The target is the uncharacterized protein Mb0031 from Mycobacterium bovis.

Target sequence: MVSGSDSRSEPSQLSDRDLVESVLRDLSEAADKWEALVTQAETVTYSVDLGDVRAVANSDGRLLELTLHPGVMTGYAHGELADRVNLAITALRDEVEAENRARYGGRLQ

Starting minibinder: PELILTLEFDNGRSRTYRFTGGANHVRDPEAASYLAFDLDGTVHVLPTEDEFRAVLARLIEEAREAQ

Here is the predicted structure of the unmutated complex.
């Protein structure tokens, strides 16, 4: 006569398959959460507004928006406008690099 | 996407242009003609020089007409 445990683990406990499926589901949910966090980081934006020109970029430094404020189109020659736009982009790039350095811990080059 | 260019006029109106597709396609070295436009170390996300100048010329005409 065996006084060991009863064979009732399946009805009242998770089977090995059920446990494995639960763990896989948890891992899939964690992977989805990680992907959402990465996507959110990719939507972080930075902006610079010089008063005449405003520029917006993402964390990769890709320019997303460029705004020419009132008076720019009538007050600047084409070369001056180009210079102001490039100045805003340079200032924006510097901000993105500084924030990337602060966020990612000293990755300089 | 897409670069969004917004022009704000003295009368409080604004106009928005969207540049989509190859104009800001930086993966294609030959299509990165705008990179040559900004080779002095600026970030290369503006449209090509021809597209940028066309937009600016149109802007200037619109501003003069709005006088």
């Amino acid at each position: 006569m065996v006084s060991g445990s009863d064979s009732r683990s399946e009805p009242s406990q998770l089977s090995d398959r059920d446990l494995v499926e639960s763990v896989l589901r948890d891992l899939s949910e964690a992977a989805d959460k990680w992907e959402a966090l990465v996507t959110q980081a990719e939507t972080v934006t930075y902006s610079v507004d010089l008063g005449d020109v405003r520029a917006v970029a993402n964390s990769d430094g890709r320019l997303l928006e460029l705004t020419l404020h009132p008076g720019v189109m009538t007050g600047y020659a084409h070369g001056e406008l180009a210079d102001r736009v490039n100045l805003a982009i340079t200032a924006l790039r510097d901000e993105v690099e500084a924030e990337n350095r602060a966020r990612y811990g000293g990755r300089l080059q | 996407p897409e670069l969004i260019l917004t022009l704000e006029f003295d009368n409080g109106r604004s106009r928005t242009y969207r540049f989509t597709g190859g104009a800001n396609h930086v993966r294609d070295p030959e299509a990165a003609s705008y990179l040559a436009f900004d080779l002095d170390g600026t970030v290369h996300v503006l449209p090509t020089e021809d597209e940028f100048r066309a937009v600016l010329a149109r802007l200037i005409e619109e501003a003069r007409e709005a006088q």

Every structure and binding outcome described here was computed rather than measured.

Round 1 changed the binder by G41D, V45L and L56Y, which on a quick pass seemed to hurt predicted binding slightly. The changes put an acid and a longer aliphatic side chain on strand 5, and an aromatic ring on the helix. Neither the start nor this variant could be placed reliably on the target, so no contact explained the dip. The start remained the reference, the design to beat.

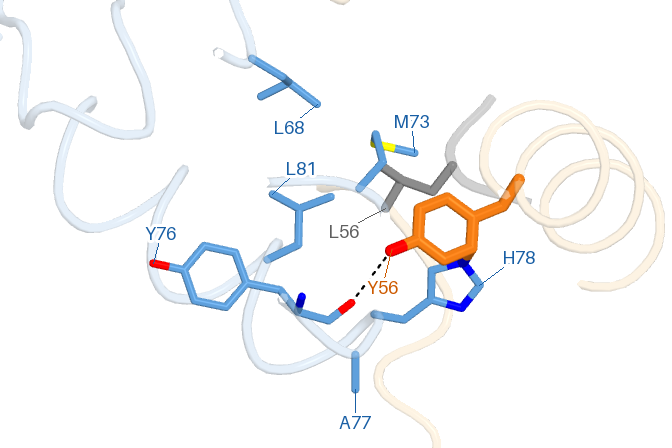
Binder change L56Y is shown with the old side chain in gray, the new one in orange and target residues, including M73, Y76 and L81, in blue. In every panel, a dashed line is a polar contact in that particular model; the text follows the consensus of the predictions, so the two can differ.

In round 2, the L5V, D10E and T42F variant was predicted to engage the target about as strongly as the reference did. It shortened a hydrophobic side chain on strand 1, lengthened a loop acid by one methylene and added a ring to strand 5. The binding mode was still uncertain, and the changes were dropped.

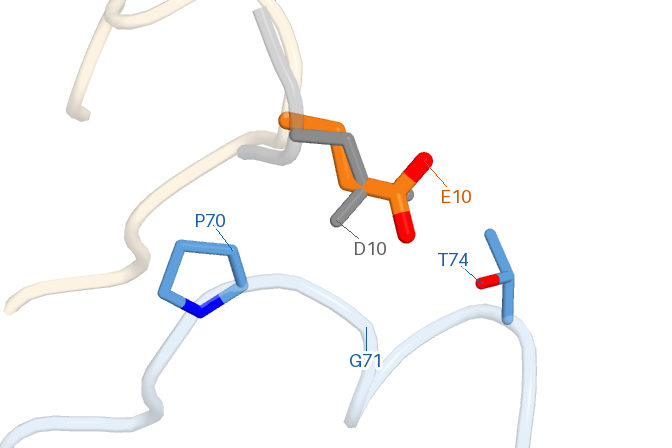
Binder change D10E is shown with target P70, G71 and T74.

Round 3 tried just L5V and D10E, a pair thought to leave the binder about as able to bind as before. Both changes preserved the chemical character of their positions, and the model again failed to settle on a complex. With or without the binder's F42, this pair made no clear difference, so the reference stood.

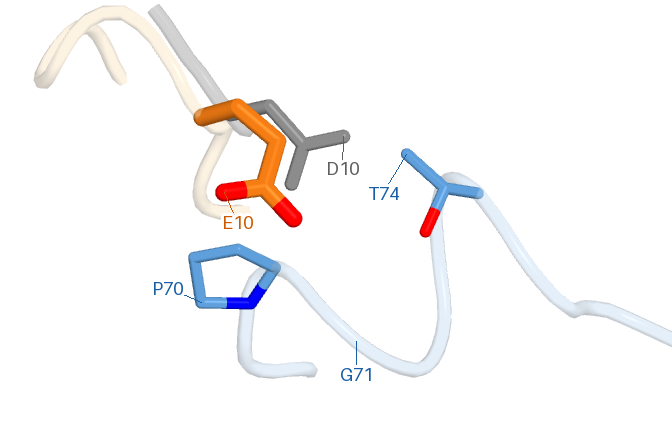
The binder's D10E loop position appears alongside target P70, G71 and T74.

Introducing I4F, V43Y and L59M in round 4 probably lowered predicted binding. Two β-branched residues, a type well suited to strands, gave way to bulkier aromatics, and a helix leucine became a more flexible methionine. Without a trustworthy pose on either side of the comparison, the cause stayed open. None of the three was kept.

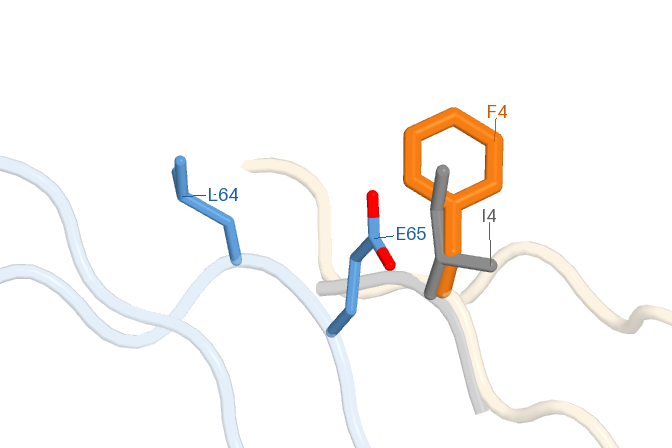
Binder change I4F is shown with target L64 and E65.

Round 5 paired L5V with T42R, and essentially no effect on affinity was expected. Putting a long, positively charged side chain on the binder's strand 5 left its placement as uncertain as before, with no contacts to interpret. The start was still the reference.

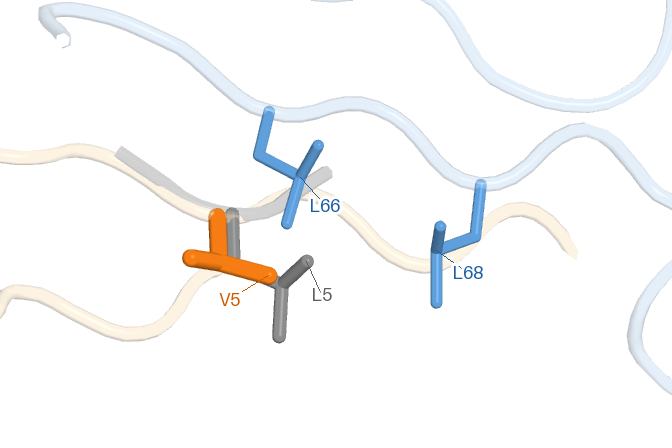
Binder change L5V appears with target L66 and L68.

Round 6 combined D10E, F19S and S33L, which seemed to help predicted binding. There was now a credible complex to read. The binder's loop residue E10 lay against target P70 and G71, and its L33 on strand 4 met target M73. S19 on binder strand 2 made no consistent contact.

Leucine offers a methionine far more nonpolar surface than serine does, which made S33L a plausible contributor. D10E had not been enough in rounds 2 and 3, but it could have helped in this setting, and F19S could have acted through the fold. All three went into the new reference.

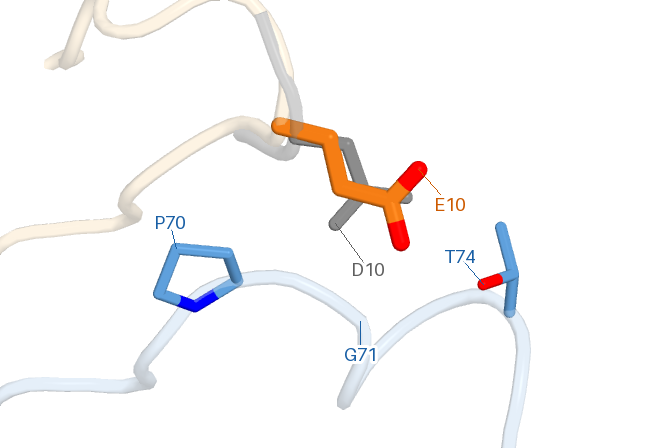
Target P70, G71 and T74 are drawn around binder change D10E.

In round 7, the D40N, T42F and E65A variant was modelled as engaging the target far more strongly than the reference did. The binder's T42 had only grazed target N86, whereas F42 rested against both N86 and I89 on the target's helix. In the nearby binder loop, D40 had brushed target R93, and N40 made a backbone hydrogen bond to it. Binder position 65 had no lasting contact before or after. Elsewhere, binder V43 picked up target A82, while binder T6 lost its packing against target T67.

A broad ring covering an exposed isoleucine was an attractive explanation, though F42 was not tested alone. It had brought no gain in round 2, perhaps because it needed the rest of the interface in place. This variant became the reference.

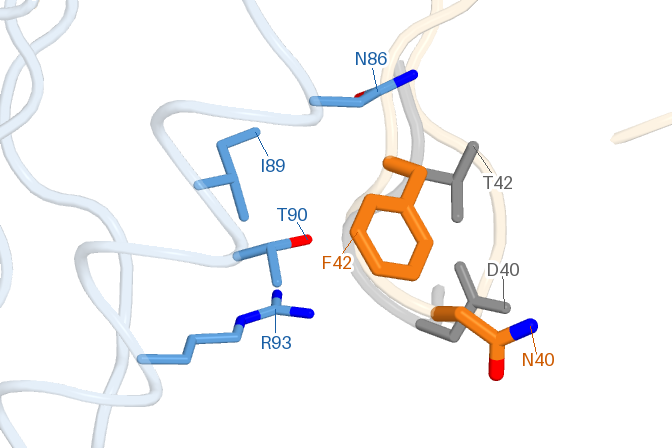
Binder changes T42F and D40N are shown with target N86, I89, T90 and R93.

Round 8 brought L3Q and V43M, which were predicted to leave the binder far less able to bind. On binder strand 1, L3 had nestled against target L63, L64 and E65, and glutamine traded that packing for a hydrogen bond to the L63 backbone. On strand 5, M43 kept valine's contact with target V85 and its backbone hydrogen bond to N86, but lost A82.

Farther away, binder E10 and L33 lost their packing on target P70 and M73, while binder T6 and F9 gained T67 and M73. This suggested that a polar residue in a greasy spot, a longer residue in a tight one, or both had shifted the interface. Both changes were discarded.

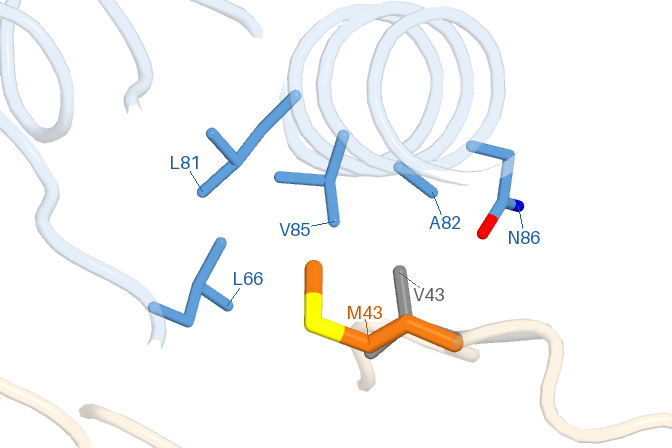
Binder change V43M appears with target residues including A82, V85 and N86.

Introducing P1S and A32G in round 9 raised computed binding slightly. The binder's N-terminal proline had leaned on target R62 and L64, while serine only skimmed R62. Position 32 on binder strand 4 had marginal contact with target M73 as either alanine or glycine. The contacts did not explain the gain, but both changes were carried forward.

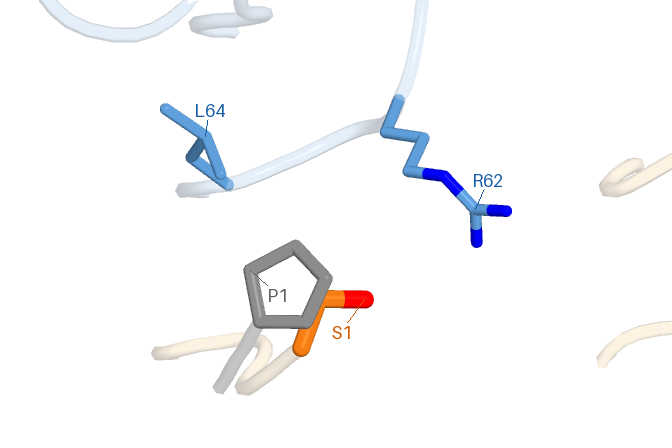
Binder change P1S is shown with target R62 and L64.

Round 10 tested E10N, G32W and L33Y, and the expected effect on affinity was strongly detrimental. Binder N10 gave up packing against target P70 for hydrogen bonds to T74 and the backbone of G71. Binder W32 found no stable partner on the target, and Y33 reached target L81 as well as M73.

Contacts also moved elsewhere. Binder S1 formed a backbone hydrogen bond to target E35, binder T6 and F9 gained target T67 and M73, and binder V43 lost target A82. Two large neighboring aromatics may have disturbed the fit, although their effect could not be separated from that of E10N. As in round 8, new hydrogen bonds came with a poorer prediction, and the reference was retained.

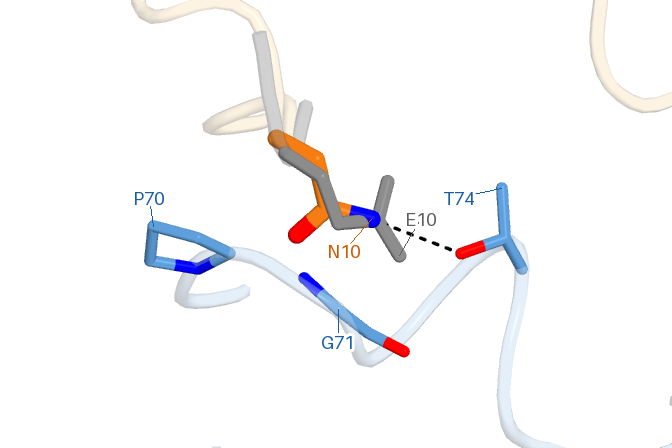
Binder change E10N is shown with target P70, G71 and T74, with the old binder superimposed on the new pose.

Round 11 made L5V and A23I, which seemed to help predicted binding a little. The binder's L5 had sat against target L66, which the shorter valine hardly reached, and loop position 23 made no persistent contact in either form. The interface therefore offered no obvious reason. L5V had appeared in three neutral variants earlier, all without a reliable pose, so it was unclear which change mattered here. Both joined the reference.

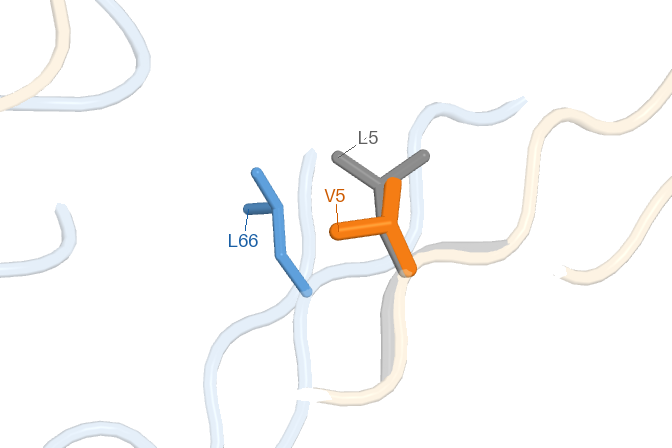
Binder change L5V is drawn beside target L66.

In round 12, the N24P, Y34F and L35M variant was computed to engage the target about as strongly as the reference did. Binder positions 24 and 34 had no regular contact with the target before or after. On strand 4, M35 packed against target L66 and L68, where leucine had only brushed L66. Binder S1 also gained a hydrogen bond to target R62, and binder V5 and L33 gained packing on target L66 and L68. The fuller interface brought no net benefit, so the reference stayed.

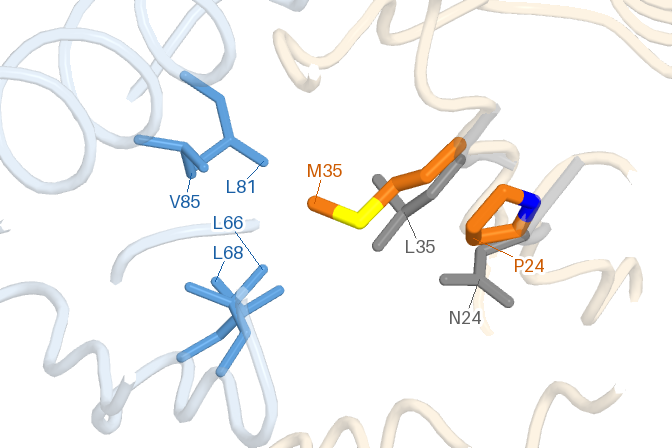
Binder changes L35M and N24P are shown with target L66, L68, L81 and V85.

Round 13 used I4K, G41W and F42T, a set predicted to leave the binder less able to bind. Binder K4 preserved the backbone hydrogen bonds to target L64 and L66, and added packing and a salt bridge with target E65. Binder W41 lay against target L63, whereas glycine had lightly touched I89 and R93. Binder F9, E10 and F37 also gained target M73, G71 and L66, respectively.

Against all that, binder T42 lost target I89 and scarcely met N86. Losing the ring may have outweighed the additions, though the lysine or tryptophan could have carried costs too. The set was dropped.

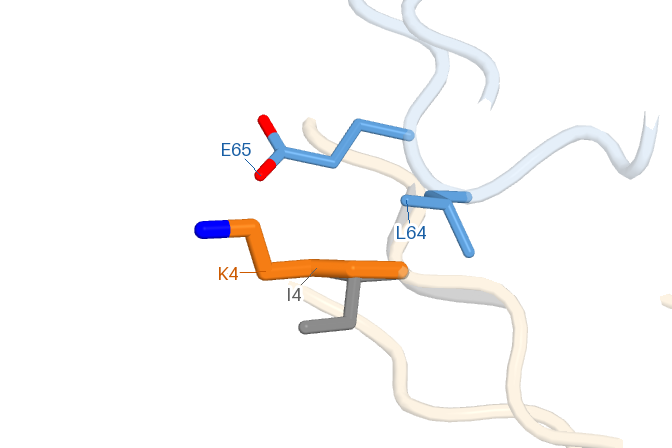
Binder change I4K appears with target L64 and E65.

Introducing L33S and F42N in round 14 lowered predicted binding. Binder S33 kept only a glancing contact with target M73, and N42 exchanged packing on target N86 and I89 for a hydrogen bond to R93. Binder F9, E10 and F37 made the same gains as in round 13. Both changes removed nonpolar surface from the interface, a likely cause that could not be apportioned between them. Neither was kept.

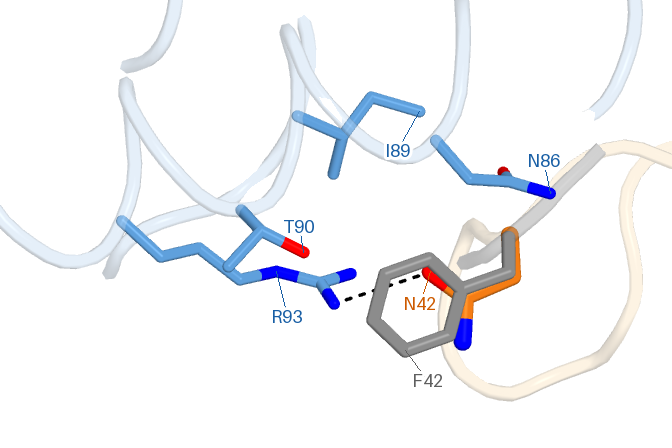
Binder change F42N is shown with target N86, I89, T90 and R93.

The best design overall was the one from round 11, which ranked far above the start and had a confidently predicted interface. It carried P1S, L5V, D10E, F19S, A23I, A32G, S33L, D40N, T42F and E65A.

Final sequence: SELIVTLEFENGRSRTYRSTGGINHVRDPEAGLYLAFDLNGFVHVLPTEDEFRAVLARLIEEARAAQ

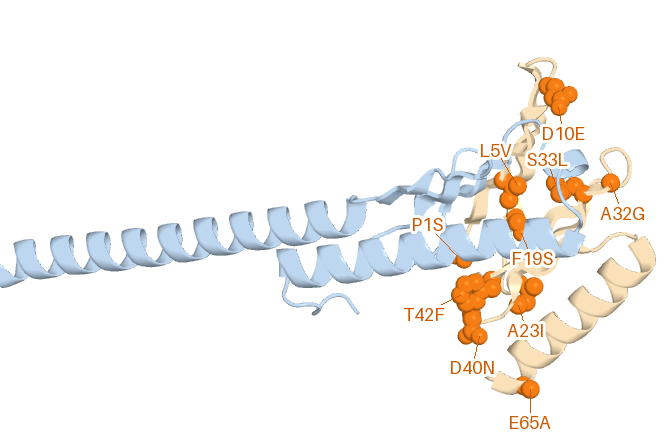
The whole final complex is shown with the target in pale blue, the binder in pale orange and the side chains that differ from the start as orange spheres.

For this target, the predictions favored a binder strand paired with the target's L64 to L68 strand, through backbone hydrogen bonds from binder I4, T6 and E8. Hydrophobic side chains flanked that pairing, with binder L3 and F37 on target L63, L7 on L68 and M73, and L33 on M73. Past the strand's end, binder E10 rested on target P70.

Along the target's helix, they favored an aromatic at binder position 42 over N86 and I89, a compact valine at 43 against A82 and V85, and another at 45 against H78, L81 and A82. Binder N40 and V43 added backbone hydrogen bonds to target R93 and N86.

They disfavored variants with polar residues at binder position 3, small polar ones at 33 or 42, or extra bulk at 32, 33 or 43, though each of these came with other changes. An added hydrogen bond or salt bridge did not rescue predicted binding in the variants that gave up packing at positions 3 or 42.